# Fitting a Nanobody to an Azospirillum Helix-Turn-Helix Regulator

The target is a helix-turn-helix transcriptional regulator from Azospirillum, possibly one domain of the full protein.

Target sequence: MSAGTDLMRVTNILCRERARQGRTQNEVARSMGRTQTTLSRYENGSMLPDVEALFQWAAALGGRVVVEFPKEDA

Starting nanobody, the binder: QVQLQESGGGLVQAGGSLRLSCKASGIIFSLTTMTWYRQAPGKERELVALILIDGRTATVDSVKGRFTISRDNVQNTVYLEMNNLKPEDTAVYYCNARDAETQERYWGQGTQVTVSS

Structure prediction before any mutation:
Amino acid sequence: MSAGTDLMRVTNILCRERARQGRTQNEVARSMGRTQTTLSRYENGSMLPDVEALFQWAAALGGRVVVEFPKEDA
Amino acid sequence: QVQLQESGGGLVQAGGSLRLSCKASGIIFSLTTMTWYRQAPGKERELVALILIDGRTATVDSVKGRFTISRDNVQNTVYLEMNNLKPEDTAVYYCNARDAETQERYWGQGTQVTVSS
């Protein structure tokens, strides 16, 4: 799976969480110190967030960015 | 004119602690996200920790549980409390500000942190 496809999976999760919380793009973008237009572009895929933006976005929604490795045993 | 001034770096033994400060002027600090980056010799600058306008924070996994970022909007200062320091934490630490209205980014000059074994 390509890195671009994995990133889109993460941004879709963040977009859905914002909607679940009932928060507007403007509210979350301002918490991140970004513009609503930029967050809209992250959410619709026309712009990819950098590492700083991903951490800001997750933090603004009360989440954390983690990397997990699959467990080999079932 | 925007100025960011880091301080608090130095030489410390492994397992030790340091508190970095970054004092900002020329910006509306309470409306500015602040980020700490670091750059070790021969490596690219990397994200360490950030603090949002509303005070929410994030840290990268390599420093989670050891580093804490905080801000004081009265003193226009962001802090990085570094505990249980390791030799791999040796780097120049930079603070960065992003102006929410203009989206301009500003950098400090950096402060050296050296952790000896």

Every structure and every binding outcome described here was computed; none was measured. Residues are numbered sequentially along each chain shown, not by an antibody scheme.

## CDR3 and CDR1 around target Glu52

The first mutant carried Arg105Leu, in the binder's CDR3. Here the edit was predicted to lower binding, so Arg105 stayed. In the starting design, Arg105 formed a salt bridge with the target's Glu52. Leu105 made no steady contact with the target, although the binder's Leu47 newly packed against Glu52. The likely cause is charge: leucine cannot pair with an acid.

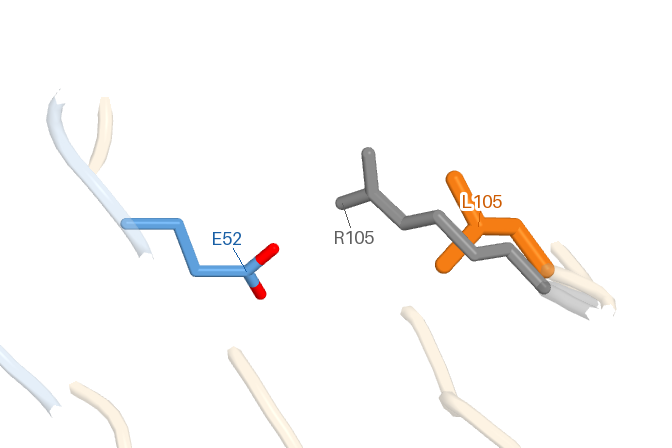
Close-up of Arg105Leu, with the old side chain in gray, the new one in orange and the target's Glu52 in blue. These views use one predicted model apiece and draw its polar contacts as dashes; the description keeps to bonds found in a majority of the models.

The next mutant paired Thr33Phe in CDR1 with Asn96Ile in CDR3. Relative to the current lead, still the starting design, the pair was predicted to make the interaction with the target much weaker, and neither edit was kept. Thr33 had packed against target Met32, while Asn96 had only grazed Glu52. Neither new side chain could be placed dependably, so their contacts cannot be read. Phenylalanine's bulk may have been hard to accommodate, but the two edits were not separated.

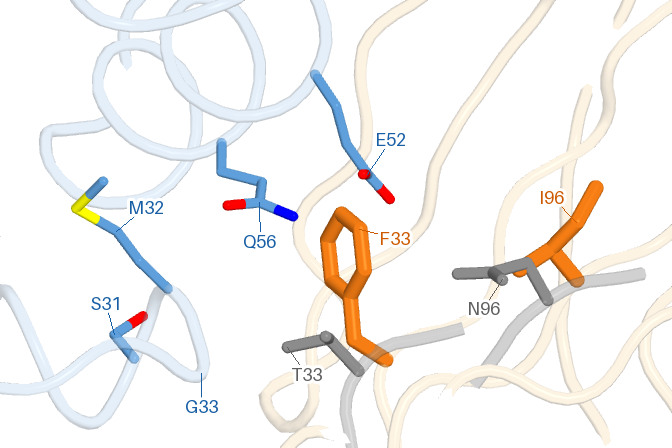
Close-up of Thr33Phe and Asn96Ile, with target residues Ser31, Met32, Gly33, Glu52 and Gln56.

## CDR2 over Ser31, Gln56 and the paired alanines

Leu52Tyr changed the middle of CDR2. If this mutant is tested, it should come out far behind the current lead, according to the prediction, and Leu52 was retained. That leucine packed against the target's Ser31, Gln56, Ala59 and Ala60. The model gave no reliable position for Tyr52. A plausible reason is size, since tyrosine is much larger than the leucine that had fitted among these residues.

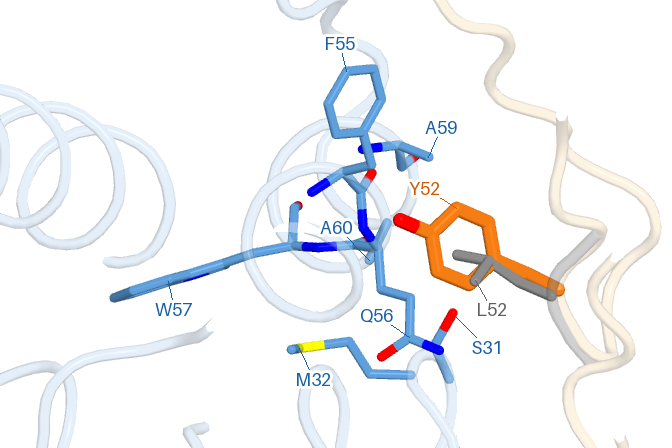
Close-up of Leu52Tyr, the variant laid onto the earlier design's pose, with target residues including Ser31, Gln56, Ala59 and Ala60.

Another mutant combined Ile53Arg and Thr59Asn, both in CDR2. When the pair was modeled, the complex with the target was predicted to be destabilized, and both edits were dropped. Ile53 had shared a backbone-to-backbone hydrogen bond with target Ser31. Arg53 instead used its side chain to reach the backbone of target Arg30. Position 59 came only marginally near Phe55 before and after, and the binder's Lys64 gained packing on target Arg64. Bringing a large, positive side chain up to the target's own Arg30 may have been costly, though the pair leaves each edit's share unknown.

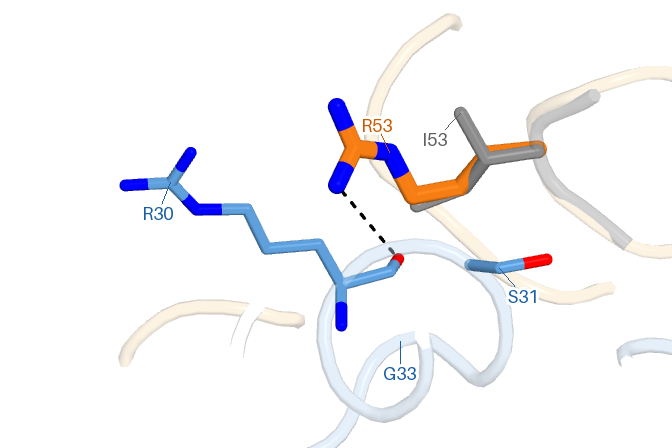
Close-up of Ile53Arg, with target residues Arg30, Ser31 and Gly33.

Asp54Tyr in CDR2 was then joined to Arg105Ile in CDR3. With both in place, the binder was predicted to underperform the current lead, which remained the starting design. Asp54 had hydrogen-bonded to target Ser31; Tyr54 packed against it instead. Ile105, like Leu105 earlier, had no steady target contact. New salt bridges linked the binder's Asp61 to target Arg64 and its Glu101 to target Arg30, and Lys64 packed on Arg64. However, Ile53 lost its backbone bond to Ser31, and Arg98 lost its salt bridge to Glu52. Losing positive charge at position 105 probably contributed, as it may have with leucine, but the effect of Tyr54 was not isolated.

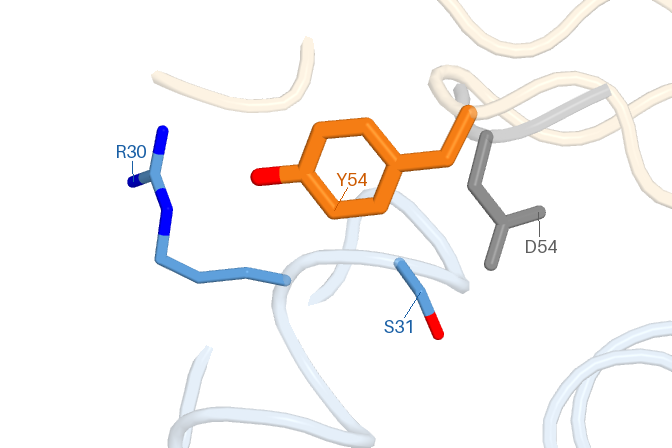
Close-up of Asp54Tyr, with target residues Arg30 and Ser31.

## CDR3 at Arg34 and CDR2 at Ser31

Arg98Asp reversed a charge in CDR3. Following this edit, binding to the target was predicted to be greatly reduced, and Arg98 was kept. The original arginine packed against the target's Arg34 despite their like charges, and it also formed a salt bridge with Glu52. No dependable position emerged for Asp98. Placing a negative side chain where a positive one had paired with the target's acid would be expected to cause repulsion.

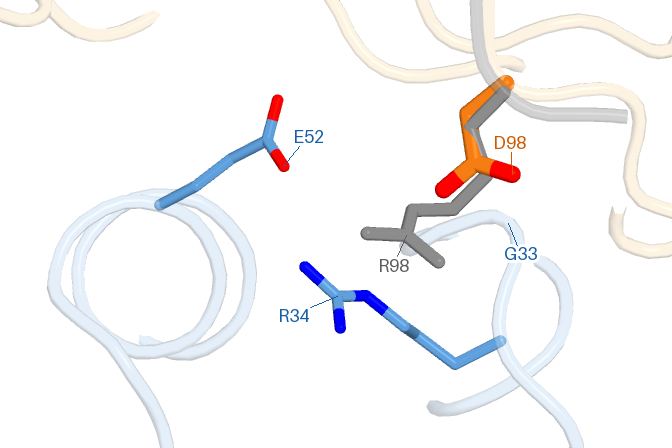
Close-up of Arg98Asp, the variant laid onto the earlier design's pose, with target residues Gly33, Arg34 and Glu52.

Ile53Trp returned to CDR2. Here the edit was predicted to lower binding by a large margin, so Ile53 remained. Its backbone bond with target Ser31 could not be confirmed in the mutant, because Trp53 had no trustworthy placement. Bulk is the simplest explanation. Tryptophan, like the arginine tried here before, is considerably larger than isoleucine.

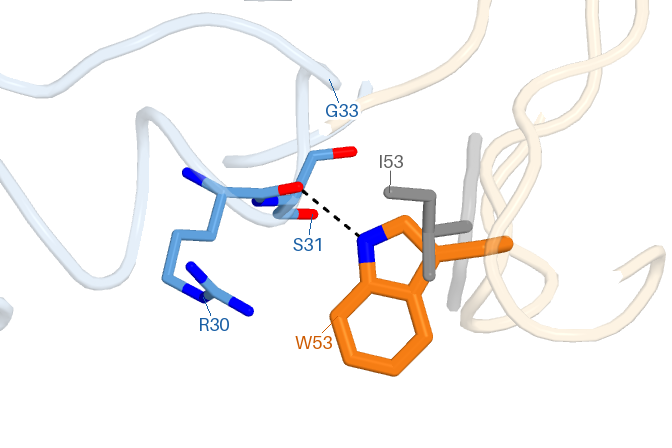
Close-up of Ile53Trp, with target residues Arg30, Ser31 and Gly33.

## CDR3 at Glu52, and CDR1 with CDR2

Asn96Arg was a single edit in CDR3. Relative to the current lead, it was predicted to make the interaction with the target stronger, and it was carried forward. Asn96 had made only a marginal approach to target Glu52, whereas Arg96 formed a salt bridge with it. The binder's Thr35 and Leu47 also packed on Glu52, while Arg98 and Arg105 gave up their own salt bridges there. Pairing opposite charges probably helped, although Arg96 replaced existing bridges as well as creating one.

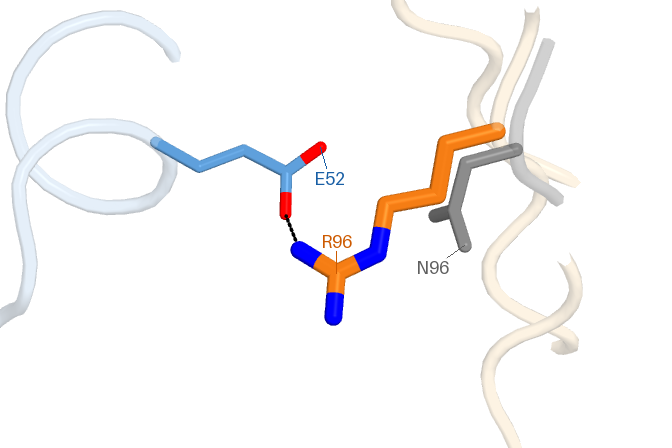
Close-up of Asn96Arg, with target residue Glu52.

Starting from the lead with Arg96, the next mutant combined Thr33Leu in CDR1 with Ile53Leu in CDR2. If tested, it should come out far behind the current lead, by prediction, and both edits were set aside. Leu33 still packed on target Met32, and Leu53 kept the backbone bond to Ser31. Asp54 gained packing on Ser31, Asp61 packed on Val66, and the Arg98 side chain bonded to the backbone of Met32. Against this, Thr35 lost both its hydrogen bond to Glu52 and its packing there, and Leu47 also left Glu52. The loss of polar contact at that acid may explain the drop, but which edit caused it is unresolved.

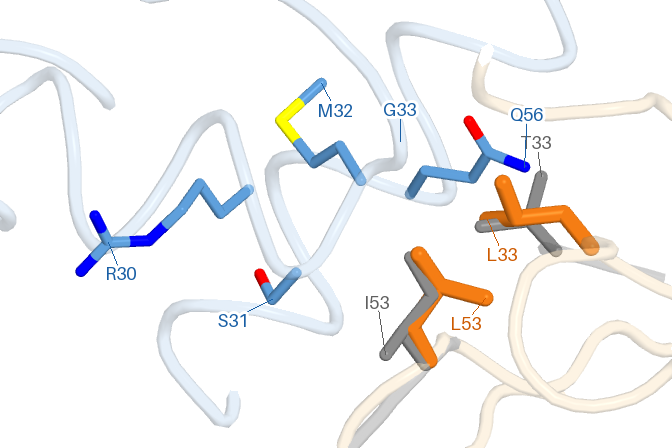
Close-up of Thr33Leu and Ile53Leu, with target residues including Ser31, Met32 and Gln56.

## The end of CDR2 and the middle of CDR3

Arg56Lys exchanged one positive residue for another in CDR2. When it was modeled, the complex with the target was predicted to be stabilized, and Lys56 joined Arg96 in the lead. Both side chains packed on target Ala59 and Ala60, hydrogen-bonded to the backbone of Ala60, and lay near the like-charged Arg23. The listed contacts are identical, so they do not explain the gain.

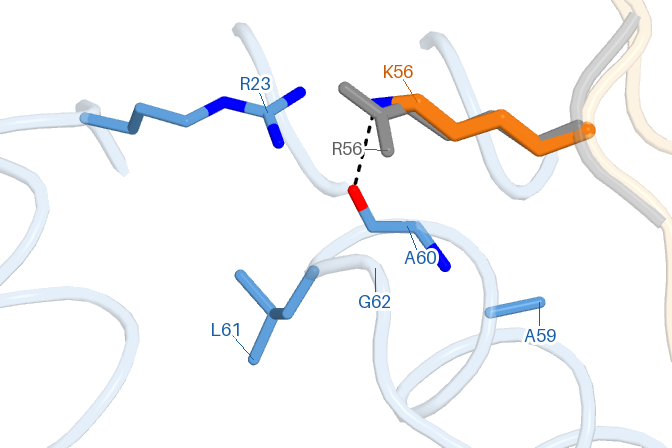
Close-up of Arg56Lys, with target residues including Arg23, Ala59 and Ala60.

Arg98Phe placed an aromatic ring in CDR3. With it in place, the binder was predicted to underperform the current lead, so Arg98 stayed. Arg98 had packed on target Arg34; Phe98 packed on both Gly33 and Arg34. Thr33 gained a hydrogen bond to Gln56, and Tyr37 gained one to Glu52. Yet Thr35 lost packing on Glu52, Lys56 lost its bond to the backbone of Ala60, and Gln103 lost packing on Arg34, while Arg105 came close to the like-charged Arg34. Phenylalanine, like aspartate, lacks the positive charge of arginine, which may matter so near the target's acid.

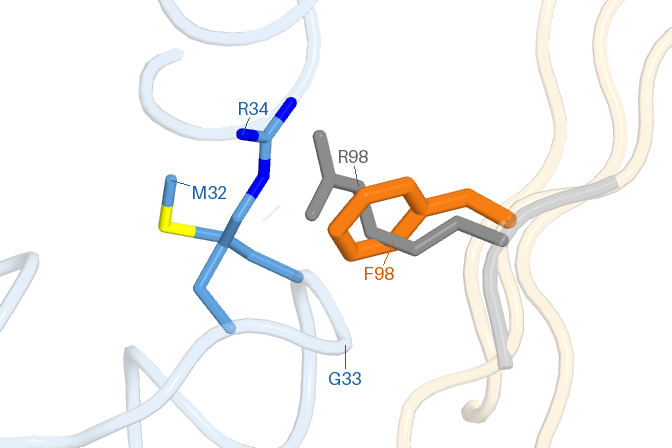
Close-up of Arg98Phe, with target residues Met32, Gly33 and Arg34.

## CDR2 at Phe55, and two positions away from the target

Leu50Ile was a subtle change at the start of CDR2. Following the edit, binding to the target was predicted to be reduced, and Leu50 was retained. Both residues packed on target Phe55 and Gln56. The only recorded loss was Leu47's packing on Glu52, which leaves the result largely unexplained.

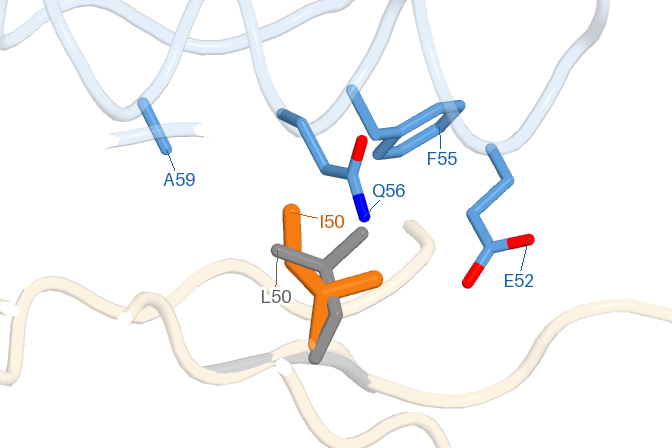
Close-up of Leu50Ile, with target residues Glu52, Phe55, Gln56 and Ala59.

Ile28Thr in CDR1 was combined with Gly55Asp in CDR2. Here the pair was predicted to raise binding, and both edits were carried forward. None of the four side chains, old or new, had a steady target contact. Nearby, Ile53 packed on target Ser31 and Gly33, and Asp54 packed on Ser31, while Thr33 left Met32 and Thr35 stopped packing on Glu52. Any benefit may be indirect, and neither edit can be credited alone.

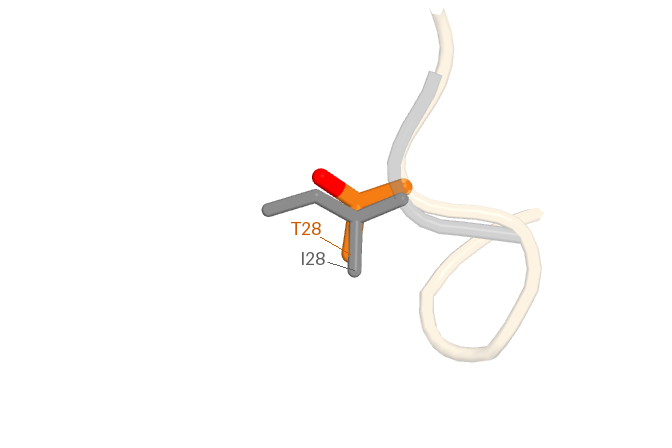
Close-up of Ile28Thr, with no target residue close enough to be drawn.

## CDR3 at Thr35 and CDR2 at Gln56

Gln103Leu altered CDR3. Relative to the current lead, it was predicted to make the interaction with the target much weaker, and Gln103 was kept. Its side chain had bonded to the backbone of target Gly33 and packed on Arg34 and Thr35. Leu103 packed only on Thr35. Thr33 regained Met32, and Arg98 regained its salt bridge with Glu52, evidently without compensating. Leucine's inability to hydrogen-bond through its side chain is the likely weakness.

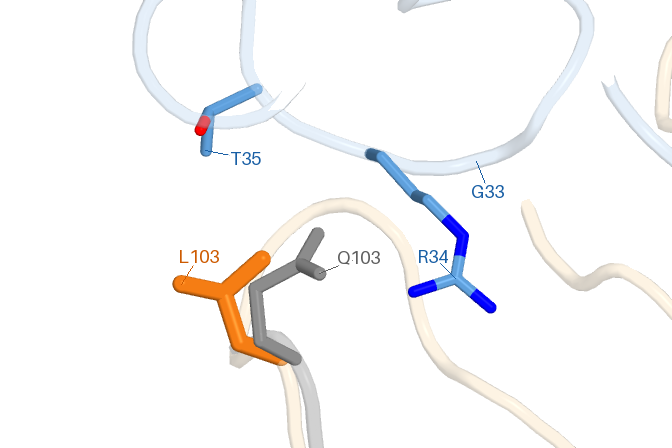
Close-up of Gln103Leu, with target residues Gly33, Arg34 and Thr35.

Leu52Asn revisited the middle of CDR2. If tested, it should come out about level with the current lead, by prediction, and Leu52 was left in place. Asn52 gave up packing on Ala59 and Ala60, but hydrogen-bonded to Ser31 and to the backbone of Gln56, while still packing on both residues. Thr33 also bonded to Gln56, and Ala58 packed on Phe55. New polar contacts may have offset the lost nonpolar ones, in a side chain much smaller than tyrosine.

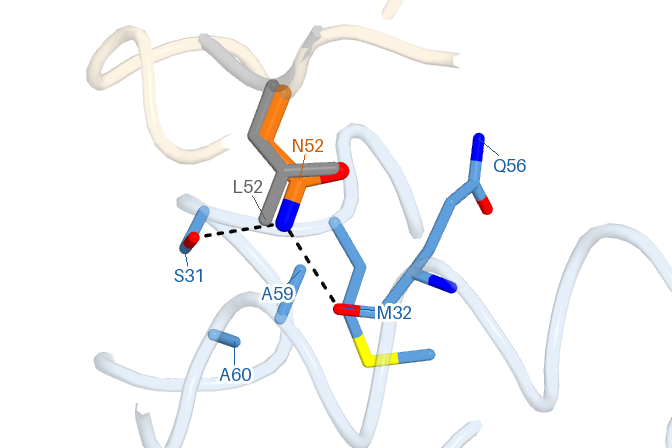
Close-up of Leu52Asn, with target residues including Ser31, Gln56, Ala59 and Ala60.

Leu50Tyr tested an aromatic residue beside target Phe55. When it was modeled, the complex was predicted to be strongly destabilized, and Leu50 remained. Tyr50 kept packing on Phe55 and Gln56 and added Ala59. Meanwhile, Lys56 lost its bond to the backbone of Ala60, and Gln103 lost packing on Thr35. The larger side chain may have gained its own contact at its neighbors' expense.

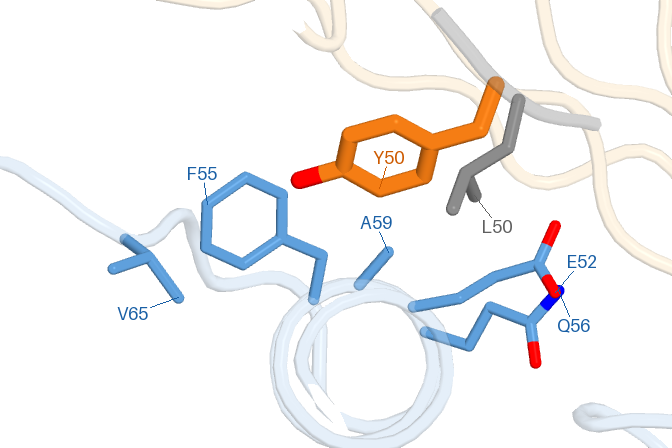
Close-up of Leu50Tyr, with target residues including Phe55, Gln56 and Ala59.

## The complete interface

The overall best design carries Asn96Arg, Arg56Lys, Ile28Thr and Gly55Asp, and is predicted to bind far better than the starting nanobody.

Final binder sequence: QVQLQESGGGLVQAGGSLRLSCKASGITFSLTTMTWYRQAPGKERELVALILIDDKTATVDSVKGRFTISRDNVQNTVYLEMNNLKPEDTAVYYCRARDAETQERYWGQGTQVTVSS

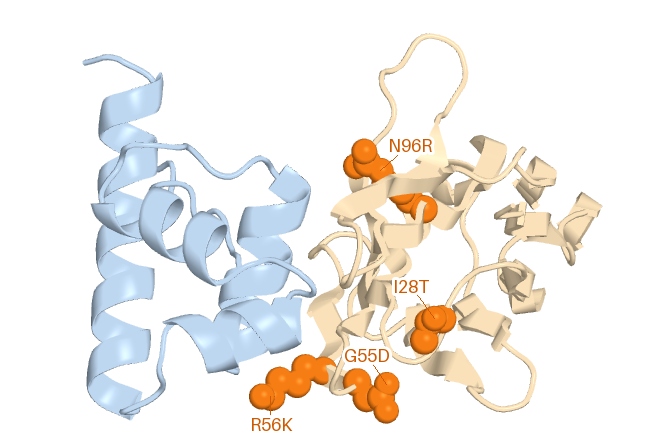
The whole final complex, with the target in pale blue, the binder in pale orange and the side chains that differ from the start shown as orange spheres.

## What this target wants from a binder

The predictions favor positive charge in CDR3 facing target Glu52. Arg96 supplies it in the final design, and replacing Arg98 with aspartate or phenylalanine was unfavorable. Arg105 mattered in the starting design, but its role was not retested once Arg96 had taken over the salt bridge. Position 103 favors a polar side chain that can bond to the backbone of Gly33.

In CDR2, leucine at position 50 suits Phe55 and Gln56 better than isoleucine or tyrosine. Position 52 accepts leucine or asparagine, but not bulky tyrosine. Ile53 is the safest choice at its position: tryptophan was strongly unfavorable alone, while arginine and leucine fared poorly only in combinations. Lysine is preferred over arginine at position 56, for reasons the contacts do not reveal.

Some lessons remain tentative. Thr33 and Asp54 are best kept, since their replacements fared poorly, but always alongside other edits. Thr28 and Asp55 helped as a pair without touching the target. Overall, the predictions favor well-sized side chains over Ser31, Phe55 and the alanines, with positive charge at Glu52, and they advise against added bulk in the middle of CDR2 or negative charge at position 98.